# Reshaping a minibinder against bacterial thioredoxin

The target is a bacterial thioredoxin: MLELTKDNFEKEVTKSEGLVVVDFWSESCDRCLEIMPDVKELAENYSDSAKFAKLDIKGNRRLAIGQKVLGLPSIVFYKDGEKVEHLSGEDLEIEDIENTLNEMI

The starting design is a 90-residue helical minibinder: GSALRALFRELGLSDRVYRLFLRILDVVAREGDEESAREYLEDVKEEAIRWLREQSEEEIERNAKAFYGPEGLRESDEEVEERWRRVLSQ

In silico complex, binder last:
């Protein structure tokens, strides 16, 4: 998965065409770490349909807040640079992400 | 400032929740300057309040630890509030 920072977010997400799925996470977020392997598997399975990326909010919290990411885990869907869906919460399951993804392909 | 605190009270949000919201402001200010932090937060204020209203206080506290980590929680709530009181009183 592509690693995002405040330096490449605009190029890779908000000025990128197509479907981009961003996994906002931190090392202090146990649920984020728990689901990350499943998100990576989704990224591989859907590599032809969407660009998956991850953003470690450590050092990028201002960017995350500006994207209205106030809680973790957060999986945010962008289409042609616009935020179109935001899934969040400790009860977030990989099935929720995949179902949302399939609605947008 | 005082309008934001009044809004939180109008929405039935506790002083504890208000102080946790001030930590969002603090993170933004630490990665920029206080003026741009105020502007930035005004852009996301409605979503932040909606999110806070949807969570229990325990969920908000758990998320604060996950989002800000130990380093982001070193200062007491009183220290963070005092810093923002000064800025918001301008």
């Amino acid at each position: 998965m592509l690693e995002l920072t405040k330096d490449n977010f605009e190029k890779e997400v908000t000025k990128s065409e197509g479907l981009v799925v961003v996994d906002f996470w931190s090392e202090s977020c146990d649920r984020c770490l728990e689901i990350m392997p499943d998100v990576k598997e989704l990224a591989e399975n859907y590599s032809d349909s969407a660009k998956f990326a991850k953003l470690d909010i450590k050092g990028n919290r201002r960017l995350a807040i500006g994207q209205k990411v106030l809680g973790l885990p957060s999986i945010v869907f962008y289409k042609d640079g616009e935020k179109v869906e935001h899934l969040s919460g400790e009860d977030l399951e990989i099935e929720d992400i995949e179902n949302t993804l399939n609605e947008m392909i | 400032g005082s309008a934001l605190r009044a809004l939180f009270r109008e929405l039935g949000l506790s002083d504890r929740v208000y102080r946790l919201f001030l930590r969002i402001l603090d993170v933004v200010a630490r990665e920029g300057d206080e003026e741009s932090a105020r502007e930035y937060l005004e852009d996301v204020k409605e979503e932040a309040i909606r999110w806070l209203r949807e969570q229990s206080e325990e969920e908000i506290e758990r998320n604060a630890k996950a989002f800000y980590g130990p380093e982001g929680l070193r200062e007491s709530d009183e220290e963070v509030e005092e810093r923002w009181r000064r800025v918001l009183s301008q």

The site combines a target helix, carrying R61, R62, I65 and G66, with nearby loops that include S26, C29 and the stretch from K68 to L72. The binder meets it with its second, third and fourth helices.

All structures and binding effects here are a prediction model's plausible guesses, not measurements. Each design is made from and compared with the baseline, the best design so far.

## Y to L at position 68

Binder Y68, in helix 4, hydrogen bonds through its backbone to target R61. Leucine is predicted to leave binding about the same, and the baseline stays. The bond survives, as it needs no particular side chain. Elsewhere, binder E31 gains a bond to target R61, while binder V28 loses one to target R62.

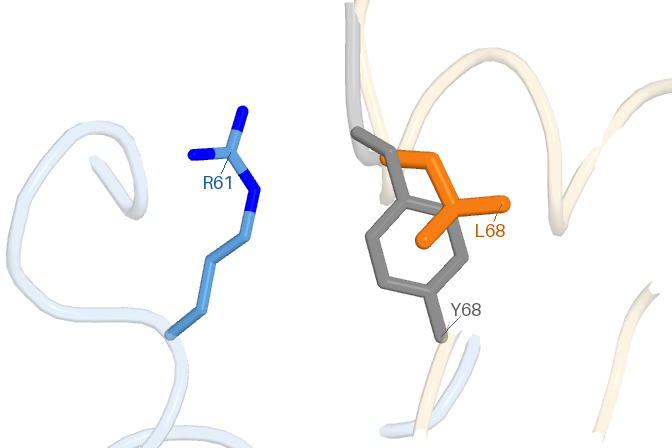
Y to L at position 68 beside target R61, with the old side chain gray, the new one orange and target residues blue. Dashes in these pictures mark polar contacts in a single prediction; some don't hold up in repeat predictions, and the text doesn't count them.

## E to K at position 47

In helix 3, binder E47 rests against target K68. Reversing its charge is expected to reduce affinity, so glutamate stays. The variant cannot be placed reliably on the target, but repulsion between the lysines is a plausible cause.

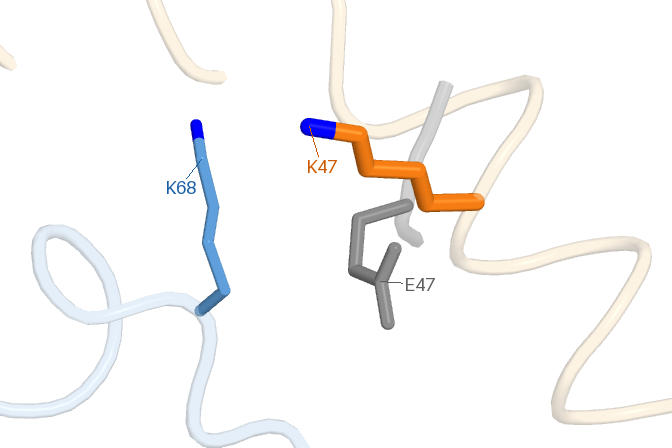
E to K at position 47, with target K68.

## N to G at position 63

Binder N63, in helix 4, hydrogen bonds to the backbone of target L70 and L72 and touches G71. Glycine is predicted to weaken binding and is dropped. The resulting pose is uncertain. Glycine has no amide side chain to pair with the loop, and it may also loosen the helix.

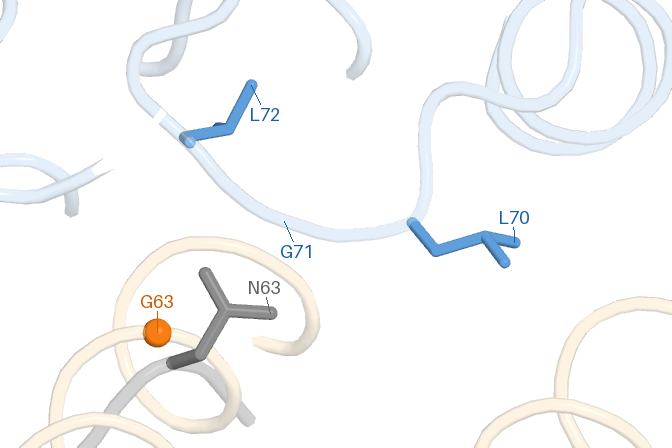
N to G at position 63, with target L70, G71 and L72.

## E to Q at position 31 and A to L at position 37

Binder E31, in helix 2, touches target R62 and bonds to its backbone, while binder A37, in helix 3, has no consistent target contact. Together the substitutions are expected to hurt, and neither is kept. No dependable pose emerges, and either change could be responsible.

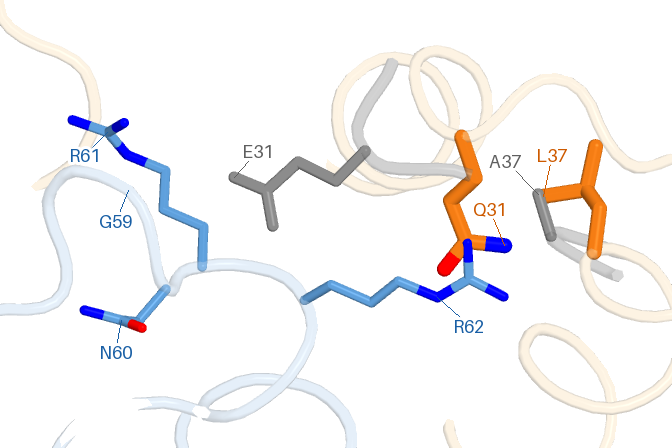
E to Q at position 31 and A to L at position 37, overlaid on the earlier pose, with target G59 to R62.

## Y to F at position 40 and E to D at position 47

In helix 3, binder Y40 bonds to the backbone of target R62 and lies against R62 and G66. Binder E47 touches target K68. This pair is predicted to strengthen binding greatly and becomes the baseline.

F40 gives up the hydrogen bond and packs against target R62 and I65, while D47 forms a salt bridge with target K68. Binder E31 also gains bonds to the backbone of target G59 and N60. A nonpolar ring may suit this patch, and a shorter acid may position its charge better, but their contributions cannot be separated.

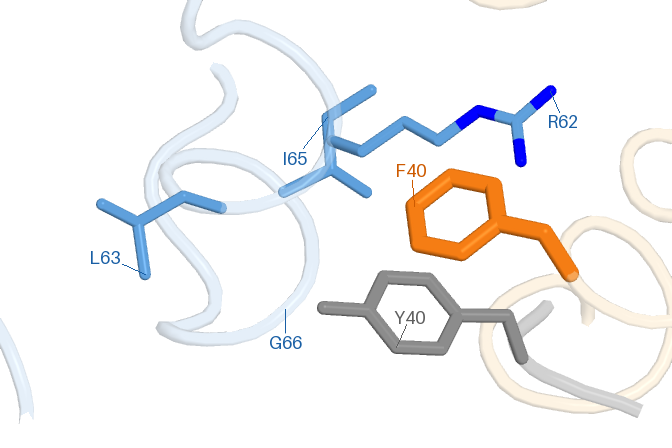
Y to F at position 40, with target R62, L63, I65 and G66.

## R to E at position 85

Binder R85 sits in helix 5, without lasting target contact. Glutamate is expected to enhance affinity and is carried forward. It makes no steady contact either, so the interface offers no explanation. Overall charge or helix stability might be involved.

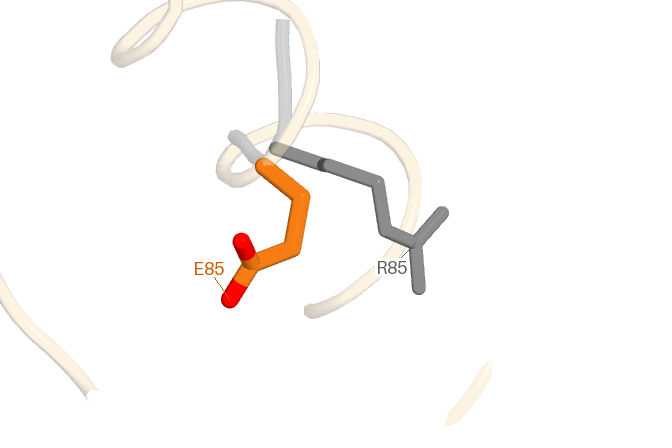
R to E at position 85, with no target residue close enough to draw.

## D to G at position 33

Binder D33, in the loop between helices 2 and 3, only grazes target R62. The glycine design is expected to be a much weaker binder and is set aside. G33 has no regular target contact, and binder F40 loses its packing against target R62. In this background, a looser loop may unsettle the neighboring helices.

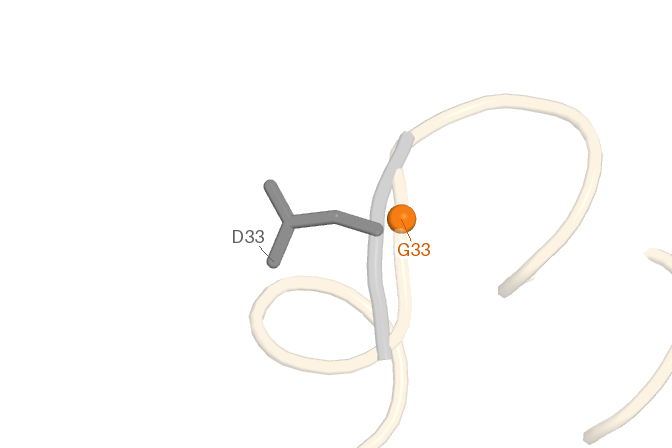
D to G at position 33, with no target residue in drawing range.

## Y to L at position 68, with F40, D47 and E85

Binder Y68 still bonds through its backbone to target R61. On this baseline, leucine is predicted to weaken binding, so tyrosine remains. The bond persists, and binder N63 loses contact with target G71, a small change that hardly explains why a previously neutral substitution now carries a cost.

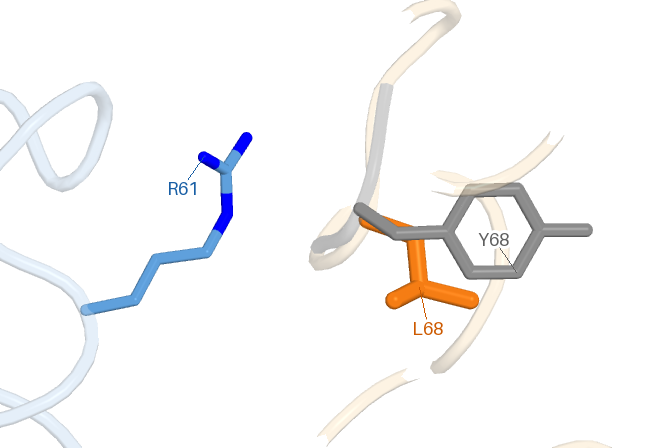
Y to L at position 68, with target R61.

## V to K at position 27

Binder V27, in helix 2, packs against target R61. Lysine is expected to reduce affinity sharply and is rejected. The complex has no trustworthy pose, but replacing a compact nonpolar group with a positive charge beside an arginine is probably unfavorable.

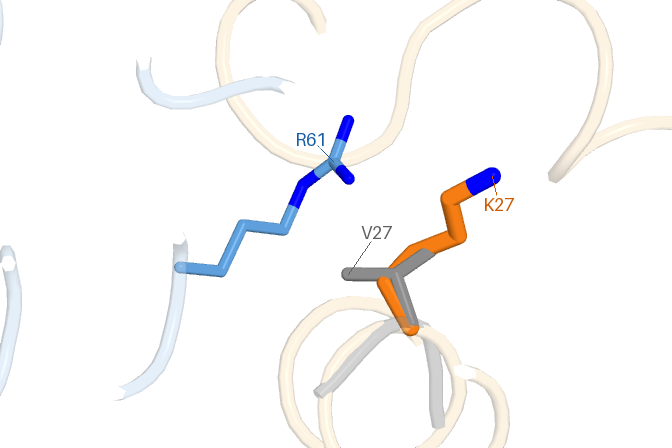
V to K at position 27, with target R61.

## Y to F at position 68

This substitution removes the hydroxyl from binder Y68, whose backbone bonds to target R61. Much weaker binding is predicted, and the baseline holds. F68 keeps the bond, but binder E31 loses its hold on target G59 and N60, while packing increases around target I65 and G66. The local contacts do not explain why the hydroxyl matters.

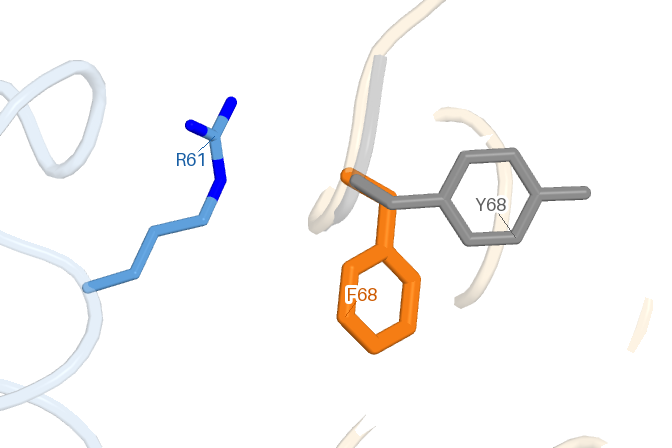
Y to F at position 68, with target R61.

## V to A at position 28

In helix 2, binder V28 leans on target R62. Alanine is expected to help and joins the baseline. A28 touches both target R61 and R62, and the backbones of binder A28 and A29 now bond to that R62. The smaller side chain probably lets the arginine reach the helix backbone more easily.

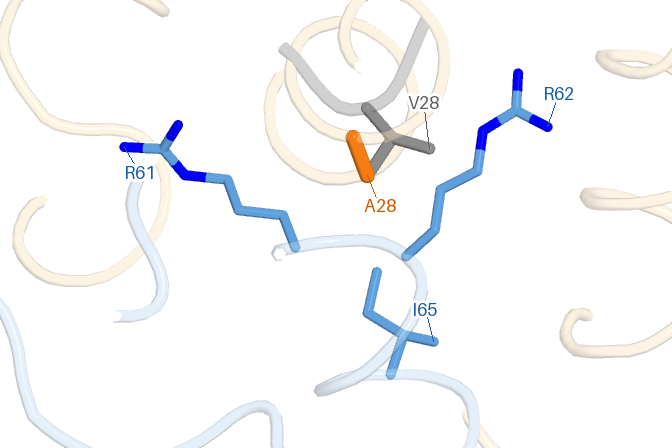
V to A at position 28, with target R61, R62 and I65.

## E to Q at position 31 and D to E at position 47

Binder E31 now bonds to the target backbone from G59 to R61 and forms a salt bridge with R61. Binder D47 pairs with target K68. Changing both is predicted to weaken binding substantially, so neither substitution stays.

Q31 retains only the bond to target G59, and E47 touches target K68 without a salt bridge. Binder backbone bonds to target R62 also disappear. Lost charge pairing is a likely cause, though neither substitution is tested alone.

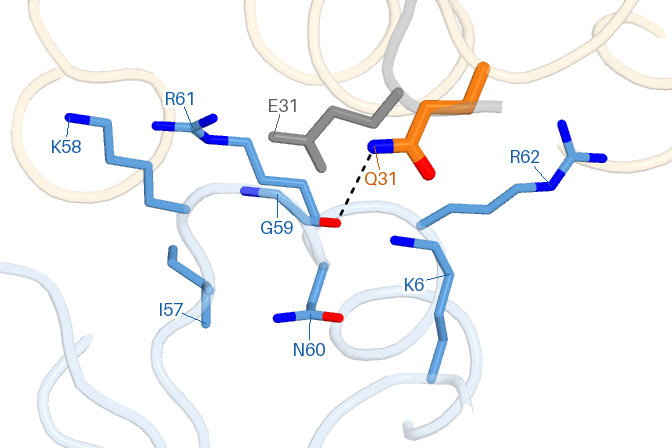
E to Q at position 31, with target K6 and I57 to R62.

## S to T at position 36

Binder S36, in helix 3, hydrogen bonds to target R62. Threonine is expected to hurt considerably, and serine is retained. T36 merely brushes that arginine, which also loses its packing with binder A28 and its bond to binder A29. The added methyl group may crowd a tight space.

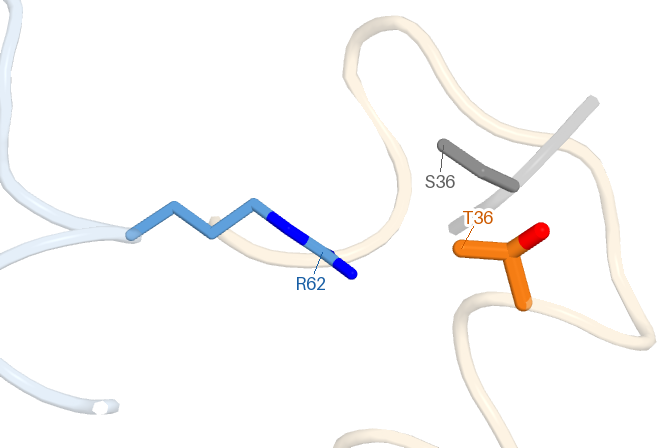
S to T at position 36, with target R62.

## A to Y at position 28

Binder A28 touches target R61 and R62 and bonds through its backbone to the latter. With tyrosine, the design is expected to be a far weaker binder, so alanine stays. Y28 still touches target R62, but the backbone bonds from binder positions 28 and 29 are lost. The extra bulk seems to keep the arginine from this stretch of backbone.

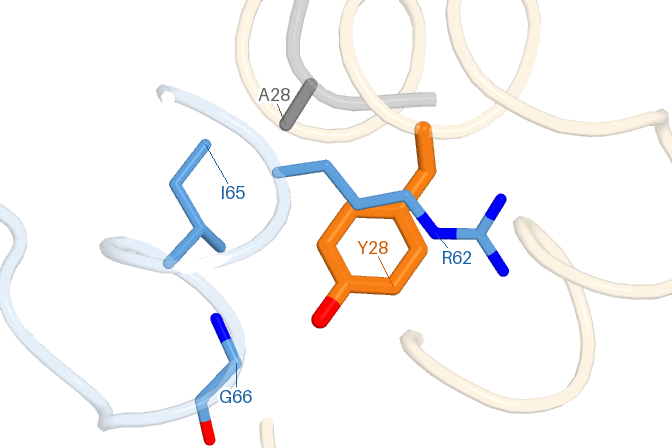
A to Y at position 28, with the old binder overlaid on the new pose beside target R62, I65 and G66.

## A to L at position 66 and E to L at position 71

Binder A66, in helix 4, touches target C29 and bonds through its backbone to target S26. Binder E71, in a loop, forms salt bridges with target K58 and R61. A large drop in affinity is predicted, and both leucines are discarded.

L66 touches target S28, C29 and L72 but loses the bond, while L71 only packs against target R61. The new packing apparently cannot replace the polar interactions, although either substitution could dominate.

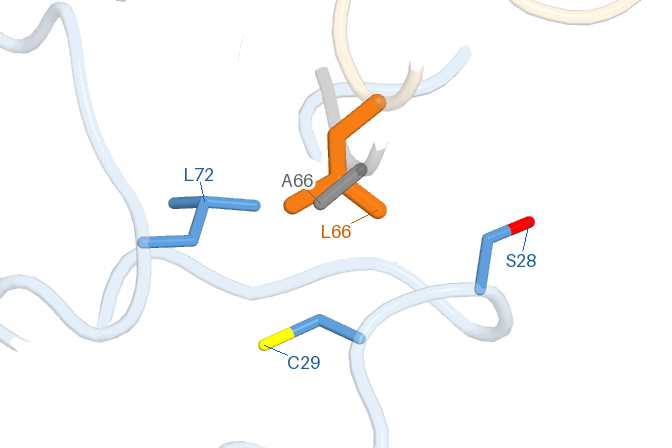
A to L at position 66, with target S28, C29 and L72.

## D to G at position 33, with A28

The backbone of binder D33 now bonds to target R62. Here glycine is predicted to strengthen binding, and it enters the baseline. G33 has no steady target contact, but binder I24 and V27 gain packing against target I65, and V27 also meets target R62. Some contacts from binder A28, A29 and E31 are lost.

This design differs from the earlier G33 design only by alanine at position 28. Perhaps a flexible loop lets helix 2 settle favorably once valine's bulk is gone.

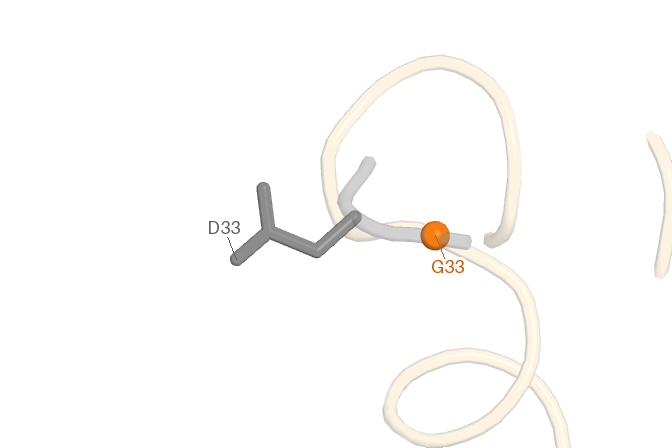
D to G at position 33, with the old binder overlaid on the new pose and no target residue near enough to draw.

## What this target wants from a binder

The best design combines V to A at position 28, D to G at position 33, Y to F at position 40, E to D at position 47 and R to E at position 85. Its interface is confidently modelled, and it is expected to bind far more strongly than the start.

Its sequence is: GSALRALFRELGLSDRVYRLFLRILDVAAREGGEESAREFLEDVKEDAIRWLREQSEEEIERNAKAFYGPEGLRESDEEVEERWERVLSQ

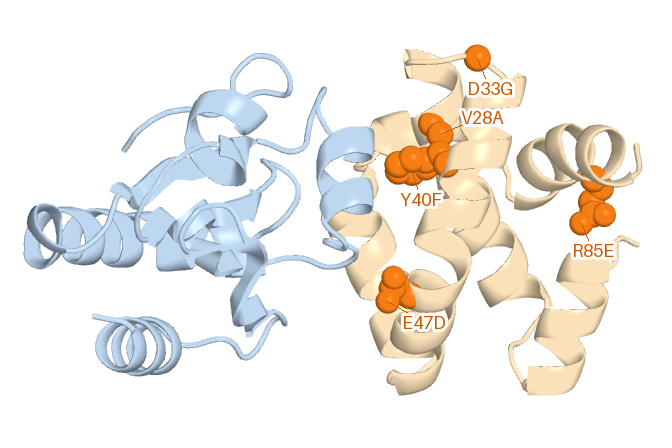
The final complex, with the target pale blue, the binder pale orange and side chains that differ from the start as orange spheres.

Around target R61, R62 and I65, the predictions favor nonpolar packing from binder I24, V27, F40, V44 and F67, with small residues, A28 and S36, leaving room for target R62. Along the target's L70 to L72 loop, binder A48 and W51 supply packing and N63 bonds to the backbone. Of these binder positions, 24, 44, 48, 51 and 67 are untested.

The favored designs also pair charges. In the best one, binder D47 meets target K68, binder E31 meets target K6, and the binder's own R62 meets target E90. The predictions support keeping binder Y68, and A66 and E71 at least as a pair.

They disfavor lysine at binder positions 27 and 47, extra bulk at 28 and 36, and glycine at 63. Away from direct contact, they favor E85, and they favor G33 only with A28 in place, so a substitution can be worth retesting after its neighbors change.